Variants of a minibinder against a flavin reductase-like protein

The starting design was an 81-residue helical minibinder that laid its second helix, the following loop and its fifth helix against a flavin reductase-like domain-containing protein from the Terrabacteria group.

Target: MKLHPVDPKELTPGLLQAFGTKNALLTAGDWEHCNTMTIGWCQAGRLWNLPVCTVYVRPERYTYQFMEDQDYFTVSVLPEGEKKTMALCGSRSGRDMDKIKECGLTVRYGAGGAPFFEEAEAVLVCRKLYVQDMAPECVVAGQEKILPYYGEKGGWHRIYTGEIAEAYSAD

Starting design: SREFRRLFDGLSPSEKERAKDAIYSVVIEQAINDGQGDPEYLARAARRAAEENRDNPAVQRFLLEAARPADANVFLDVILN

A model of the two together, with the target as the first chain:
Amino acid sequence: MKLHPVDPKELTPGLLQAFGTKNALLTAGDWEHCNTMTIGWCQAGRLWNLPVCTVYVRPERYTYQFMEDQDYFTVSVLPEGEKKTMALCGSRSGRDMDKIKECGLTVRYGAGGAPFFEEAEAVLVCRKLYVQDMAPECVVAGQEKILPYYGEKGGWHRIYTGEIAEAYSAD
Amino acid sequence: SREFRRLFDGLSPSEKERAKDAIYSVVIEQAINDGQGDPEYLARAARRAAEENRDNPAVQRFLLEAARPADANVFLDVILN
Repeated sequence: MKLHPVDPKELTPGLLQAFGTKNALLTAGDWEHCNTMTIGWCQAGRLWNLPVCTVYVRPERYTYQFMEDQDYFTVSVLPEGEKKTMALCGSRSGRDMDKIKECGLTVRYGAGGAPFFEEAEAVLVCRKLYVQDMAPECVVAGQEKILPYYGEKGGWHRIYTGEIAEAYSAD
Repeated sequence: SREFRRLFDGLSPSEKERAKDAIYSVVIEQAINDGQGDPEYLARAARRAAEENRDNPAVQRFLLEAARPADANVFLDVILN
């Protein structure tokens, strides 16, 4: 399968659903240094009449500094059956390109020089618009489902919403 | 651990592939939930995977041994060589 560009304003229901229901690789950085991590939380849709994508990163993750330092981030959904790649990217430290090379991922660069992976079946290239820290006082219900993610350590996620500047899909 | 590696090495090729798939899923589950609120998350996920593999005692025994370590990288190091 080969990625081809699609209009971010005309994402199919299937593509929108993929980013809301499948695990993905969140990637940020540039040609000198990029980092990727496995994520399970993502939403794509519309906000401010823009096509947007929202992702969540705890401040203690290595990816956090890349998300803070870069204007763009990408979300790559890999084909079903790429469990080895998803496991490695979810557990190994991403201090260098060895993890990407070890997984056989081929880096491509989109808008803003944002890195993403040729092996993906769907990609969103996002320009960071809005950040906000989740706060315990903002939880209005569902505490029994939400609070176990944070415990005594906190680690409340930072919310990153970006405009989808480019999108790609494989056939 | 030595027992974890011994159990893996003793699996047939098809059992090894099944064990690898289960370990990848357990590691992914921990990663996507960020496991920080529960230090035993990986062990519980491995126990669930063992229950799902009760039809193959050798694979199940391996996964039950996996439920003891708390380090996903140890799991990956064993199954990837």

Helix 2 ran across target Lys83 and Ala87 toward Ile39 and Gly40. In the loop, binder Asp34 paired with target Arg58 and Arg61, while helix 5 met target Lys84, Leu88 and Arg92. All structures were computed, and every verdict on binding is a prediction from a modeled interface, not a measurement.

Each variant was built on the current lead, initially the starting design, and only improvements were carried forward. Replaced residues always belong to the binder.

1. Tyr24 to Gln came with Leu80 to Asp. Tyr24, in helix 2, had rested on target Lys83, Lys84 and Ala87, and Leu80, in helix 5, on Lys84 and Leu88. The predicted effect on binding was unfavorable. Glutamine kept the same neighbors, while aspartate only grazed target Lys84. Lost nonpolar surface may explain this, though neither replacement was isolated here.

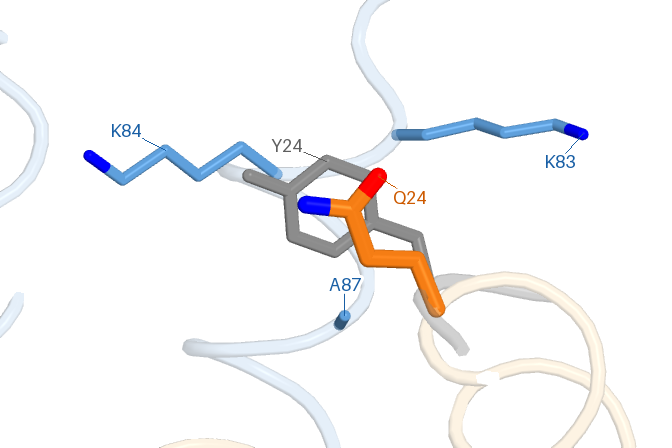
Tyr24 to Gln, with the old side chain gray, the new orange, and target Lys83, Lys84 and Ala87 blue. Dashes in these pictures mark polar contacts in a single prediction; the discussion ignores those that don't recur across predictions.

2. Ile32 to Ala shortened a helix 2 side chain that had touched target Asn23, Ile39 and Gly40. It was predicted to benefit binding and became the current lead. Ala32 made a backbone-to-backbone hydrogen bond with target Gly40, and binder Ala31 reached target Thr38. The smaller residue probably let the main chains approach.

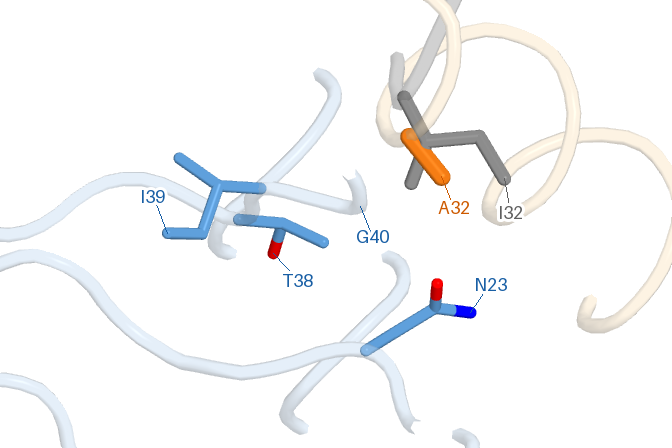
Ile32 to Ala beside target Asn23, Thr38, Ile39 and Gly40.

3. Ser25 to Ala accompanied Asn33 to Met in helix 2. Ser25 had hydrogen-bonded to target Lys83, and Asn33 had brushed Trp41, Arg58 and Tyr149. With both introduced, binding was expected to weaken greatly. Met33 lay against target Tyr149, but Ala25 had no lasting partner and the backbone bond to target Gly40 disappeared. Lost polar contacts and added bulk may both have contributed.

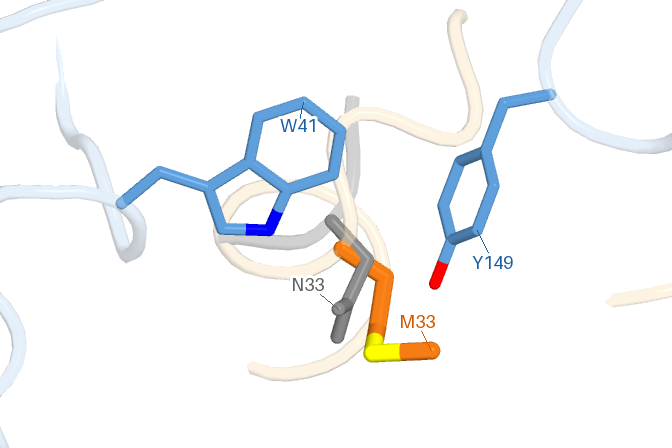
Asn33 to Met beside target Trp41 and Tyr149.

4. Asn33 to Ser was paired with Asp34 to Thr. Asn33 had made only glancing contacts, whereas Asp34 had salt-bridged target Arg58 and Arg61 and hydrogen-bonded to His157. The computed effect was strongly unfavorable. Ser33 remained marginal, and Thr34 kept only a backbone hydrogen bond to target Arg58. Removing the arginines' counter-charge was a plausible cause.

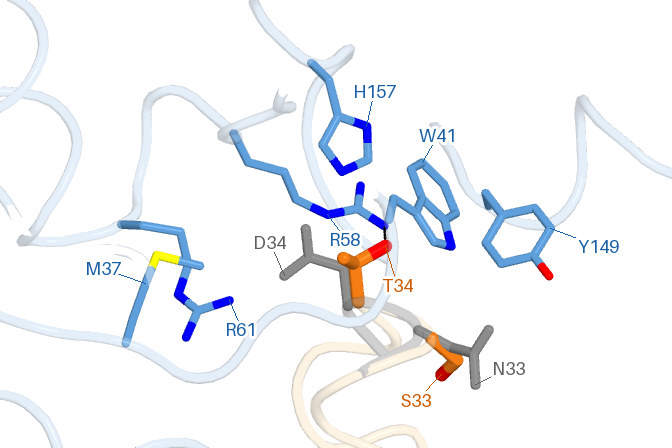
Asp34 to Thr and Asn33 to Ser near target Trp41, Arg58, Arg61 and His157.

5. Tyr24 to Phe removed a hydroxyl from the ring lying on target Lys83, Lys84 and Ala87, and Asp34 to Gln neutralized the arginines' partner. Relative to the current lead, this was predicted to be detrimental. Phe24 preserved the packing. Gln34 hydrogen-bonded to target Arg58 and His157 but formed no salt bridges, again suggesting that charge mattered.

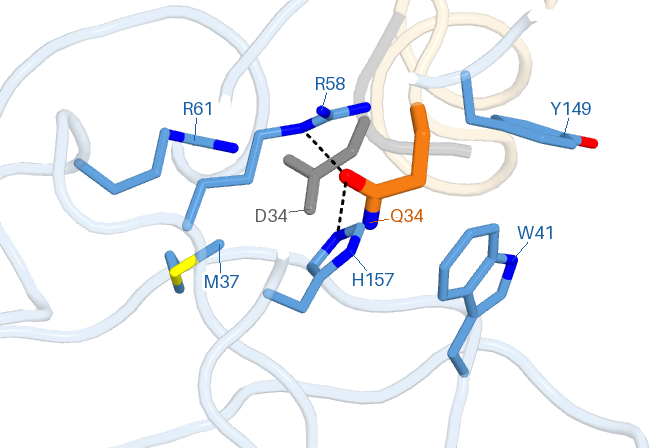
Asp34 to Gln among target Trp41, Arg58, Arg61, Tyr149 and His157.

6. Ala72 to Pro joined Leu80 to Asp in helix 5. Ala72 had skimmed target Ser91, and Leu80 had covered Lys84 and Leu88. With these introduced, modeled binding weakened sharply. Pro72 pressed on target Ser91, but binder positions 76 and 80 both lost target Leu88. Proline, lacking an amide hydrogen, may have disturbed the helix.

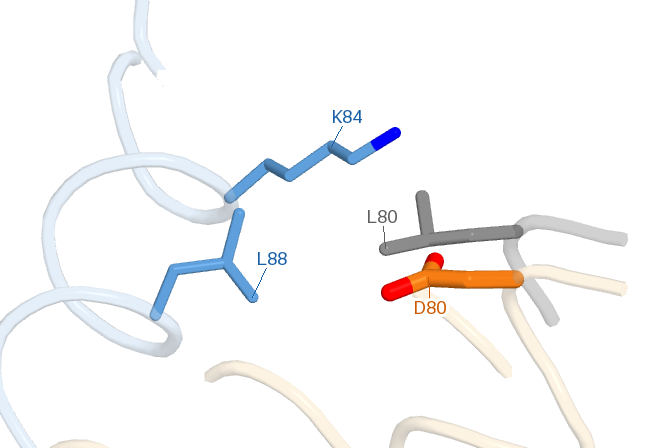
Leu80 to Asp beside target Lys84 and Leu88.

7. Ser25 to Asp came with Gly35 to Met. Ser25 had hydrogen-bonded to target Lys83, while Gly35, in the loop, had no consistent partner. The predicted effect was favorable, and both entered the current lead. Asp25 formed a salt bridge with target Lys83, and Met35 settled against target Tyr149 and Lys153. Charge pairing and added packing could each have helped.

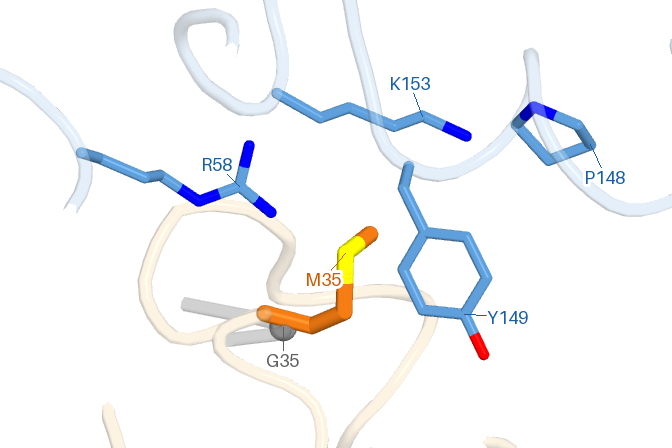
Gly35 to Met near target Arg58, Pro148, Tyr149 and Lys153.

8. Met35 to Gly removed the side chain lying on target Tyr149 and Lys153. The reversal was predicted to be detrimental to binding. Glycine held neither contact, and binder Asn33 also lost its packing against target Tyr149. Since Asp25 stayed, this isolated a contribution from methionine, probably through packing or a steadier loop.

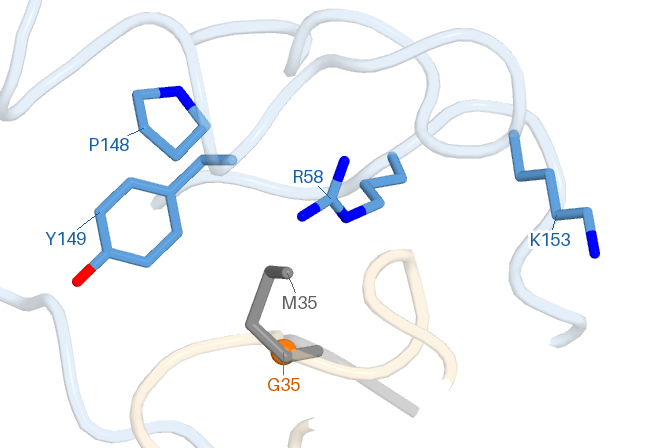
Met35 to Gly near target Arg58, Pro148, Tyr149 and Lys153.

9. Asp38 to Leu replaced a loop residue salt-bridged to target Lys153. With leucine introduced, binding was expected to weaken. Leu38 found no stable contact, and binder Met35 lost that lysine too. The acid may have held the flexible lysine where methionine could reach it.

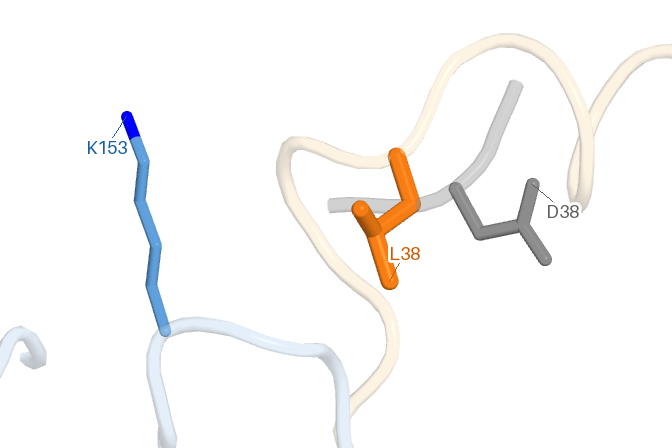
Asp38 to Leu with target Lys153.

10. Leu80 to Asp, now alone, changed the residue covering target Lys84 and Leu88. The computed effect was neutral, so leucine stayed. Asp80 retained only the lysine contact. The Leu88 contact thus seemed dispensable, pointing toward the accompanying replacements in variants 1 and 6, although those were built on earlier leads.

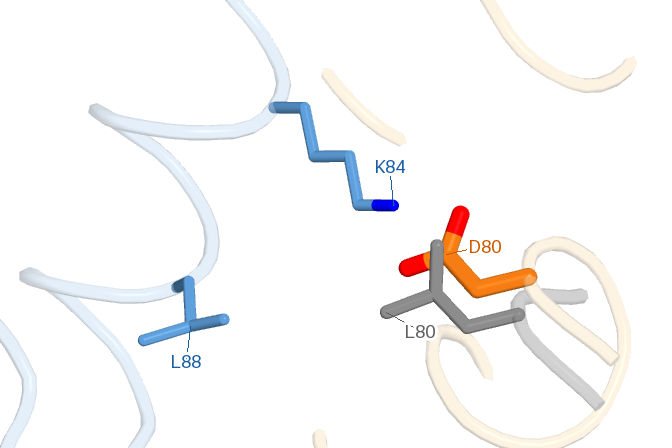
Leu80 to Asp with target Lys84 and Leu88.

11. Gly37 to Tyr accompanied Leu76 to His. The loop glycine had grazed target Arg61 and Lys153, and Leu76, in helix 5, had touched Ala87. The pair was predicted to be detrimental. Tyr37 reached target Arg58 and the Tyr149 backbone, and His76 moved to target Arg92. Binder Met35 and Asp38 both lost packing against target Lys153, perhaps outweighing the gains.

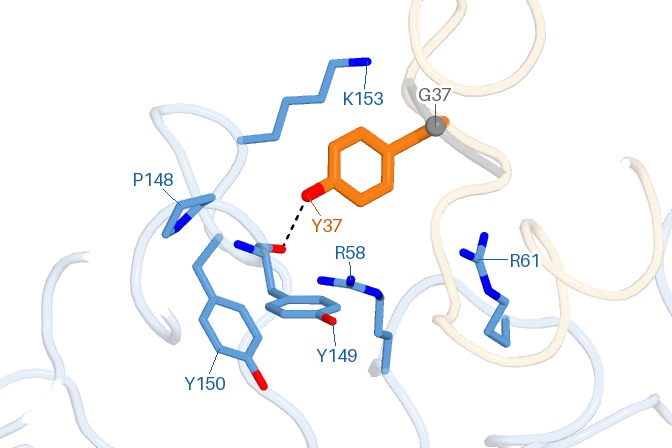
Gly37 to Tyr among target Arg58, Arg61, Tyr149 and Lys153.

12. Asp25 to Glu was combined with Asn73 to Leu. Asp25 had paired with target Lys83, and Asn73, in helix 5, had hydrogen-bonded to Ser91 and Arg92. With both introduced, modeled binding stayed about the same. Glu25 kept the salt bridge, and Leu73 leaned on asparagine's former partners, apparently an even trade.

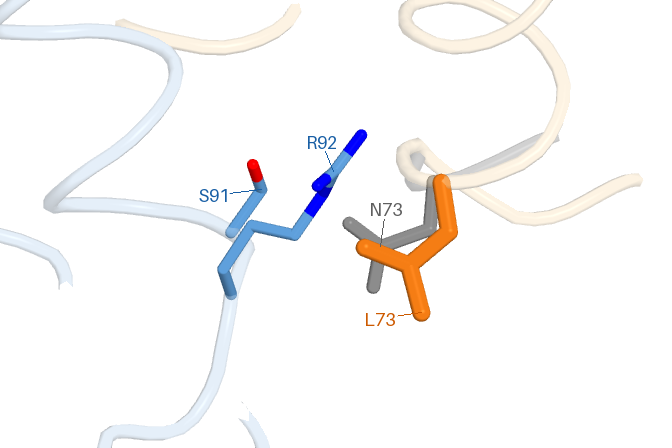
Asn73 to Leu beside target Ser91 and Arg92.

13. Val27 to Ile enlarged a helix 2 residue resting on target Ala87. The predicted effect was neutral. Isoleucine touched the same alanine and gained no partner, so its extra carbon seemed to add little.

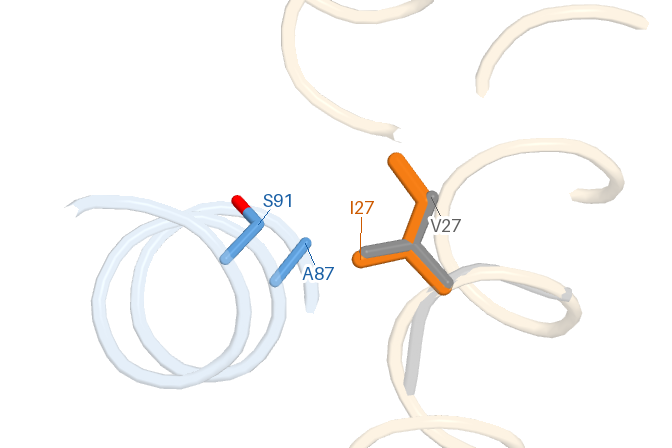
Val27 to Ile beside target Ala87 and Ser91.

14. Pro69 to Val, in helix 4, came with Phe75 to Ile, in helix 5. Neither original residue had steadily touched the target. The pair was predicted to benefit binding and joined the current lead. The new residues made no lasting target contact either, so the contacts did not explain the gain. The binder's own packing may have changed.

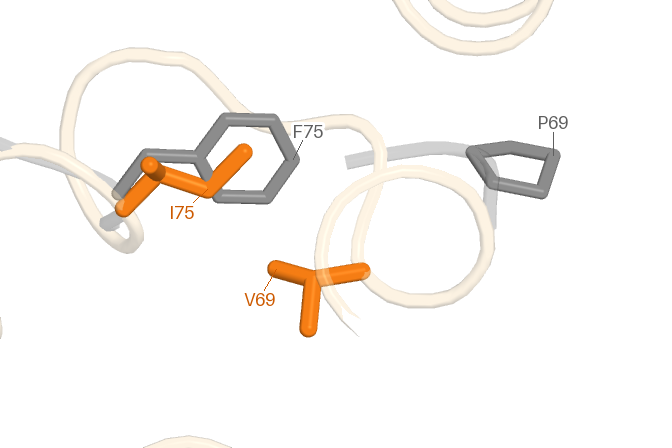
Pro69 to Val and Phe75 to Ile, with the old binder overlaid on the new pose and no target residue near enough to draw.

15. Ile28 to Arg was paired with Asp77 to Phe. Ile28, in helix 2, had sat against target Lys83, Met86 and Ala87, and Asp77, in helix 5, had salt-bridged Arg92. With these introduced, binding was expected to weaken. Arg28 hydrogen-bonded to target Asn23 but kept only Met86 of its old neighbors, and Phe77 found no steady partner. Adding a base while removing an acid probably suited this basic surface poorly.

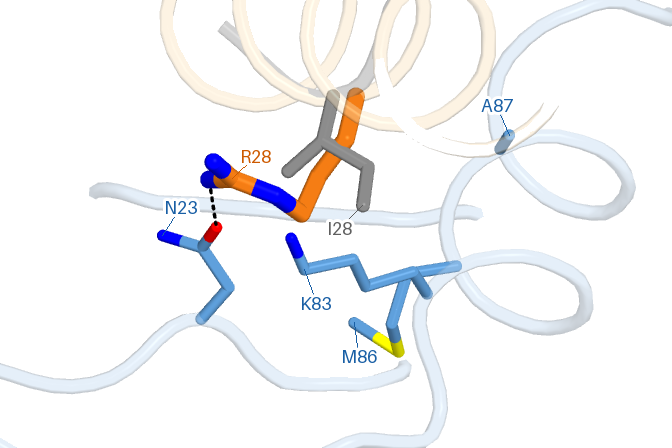
Ile28 to Arg among target Asn23, Lys83, Met86 and Ala87.

16. Gln36 to Thr shortened a loop residue hydrogen-bonded to target Arg61 and the Gly90 backbone. The computed effect was neutral. Threonine kept only the arginine bond, suggesting that a shorter polar group could suffice.

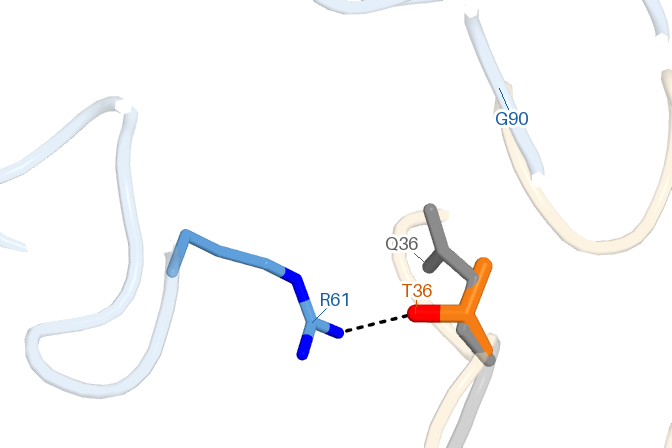
Gln36 to Thr with target Arg61 and Gly90.

17. Met35 to Glu accompanied Leu76 to Phe. Met35 had lain on target Tyr149 and Lys153, and Leu76 on Ala87. Relative to the current lead, this was predicted to be detrimental. Phe76 spread onto target Leu88 and Ser91, but Glu35 lost the lysine, and the backbone bond to target Gly40 vanished. Poorer loop packing or displacement by the ring could have been responsible.

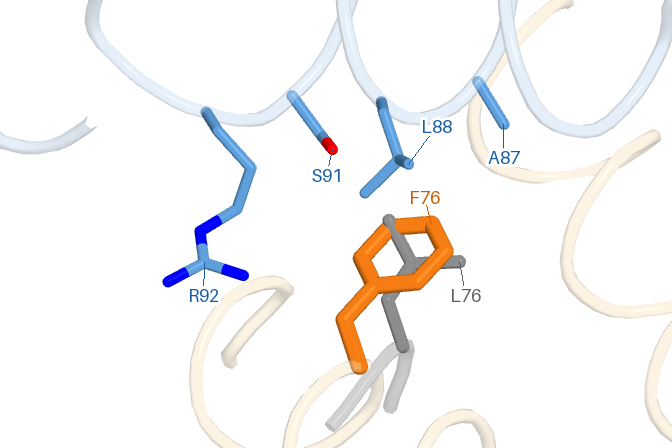
Leu76 to Phe beside target Ala87, Leu88, Ser91 and Arg92.

18. Ala31 to His enlarged a helix 2 residue touching target Thr38 and Gly90. With histidine introduced, modeled binding weakened. His31 exchanged target Thr38 for Ser91 and hydrogen-bonded to the Gly90 backbone, while binder Gln36 lost its bond there. The site probably preferred a small side chain.

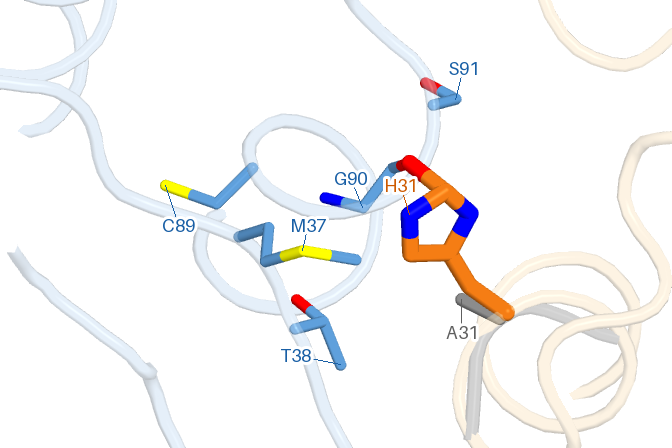
Ala31 to His near target Thr38, Gly90 and Ser91.

The best design was variant 14, carrying Ser25 to Asp, Ile32 to Ala, Gly35 to Met, Pro69 to Val and Phe75 to Ile. Its predicted binding was far better than the starting design's, and its interface was modeled with confidence.

Final design: SREFRRLFDGLSPSEKERAKDAIYDVVIEQAANDMQGDPEYLARAARRAAEENRDNPAVQRFLLEAARVADANVILDVILN

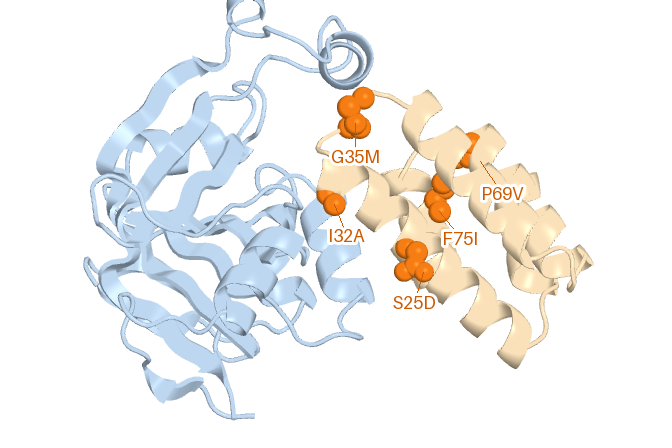
The final complex, with the target pale blue, the binder pale orange and side chains differing from the start as orange spheres.

Overall, the predictions favored acids facing this target's basic residues: binder Asp34 against Arg58 and Arg61, Asp38 by Lys153, Asp21 and either Asp or Glu at 25 against Lys83, and Asp77 against Arg92. Of these, only Asp38 was tested alone. They also favored nonpolar packing, with Met35 on target Tyr149 and Lys153, and Tyr24, Val27, Ile28 and Leu76 around target Ala87. Alanine suited binder positions 31 and 32, where helix 2 approached the target backbone. Binder positions 27, 36, 73 and 80 tolerated change, while Val69 and Ile75 helped as a pair from outside the interface.

The predictions argued against bulk at binder positions 31 and 32, glycine at 35 and leucine at 38. On the less certain evidence of paired replacements, they also disfavored neutralizing Asp34, replacing Asn33, and placing arginine at 28, proline at 72 or a ring at 76.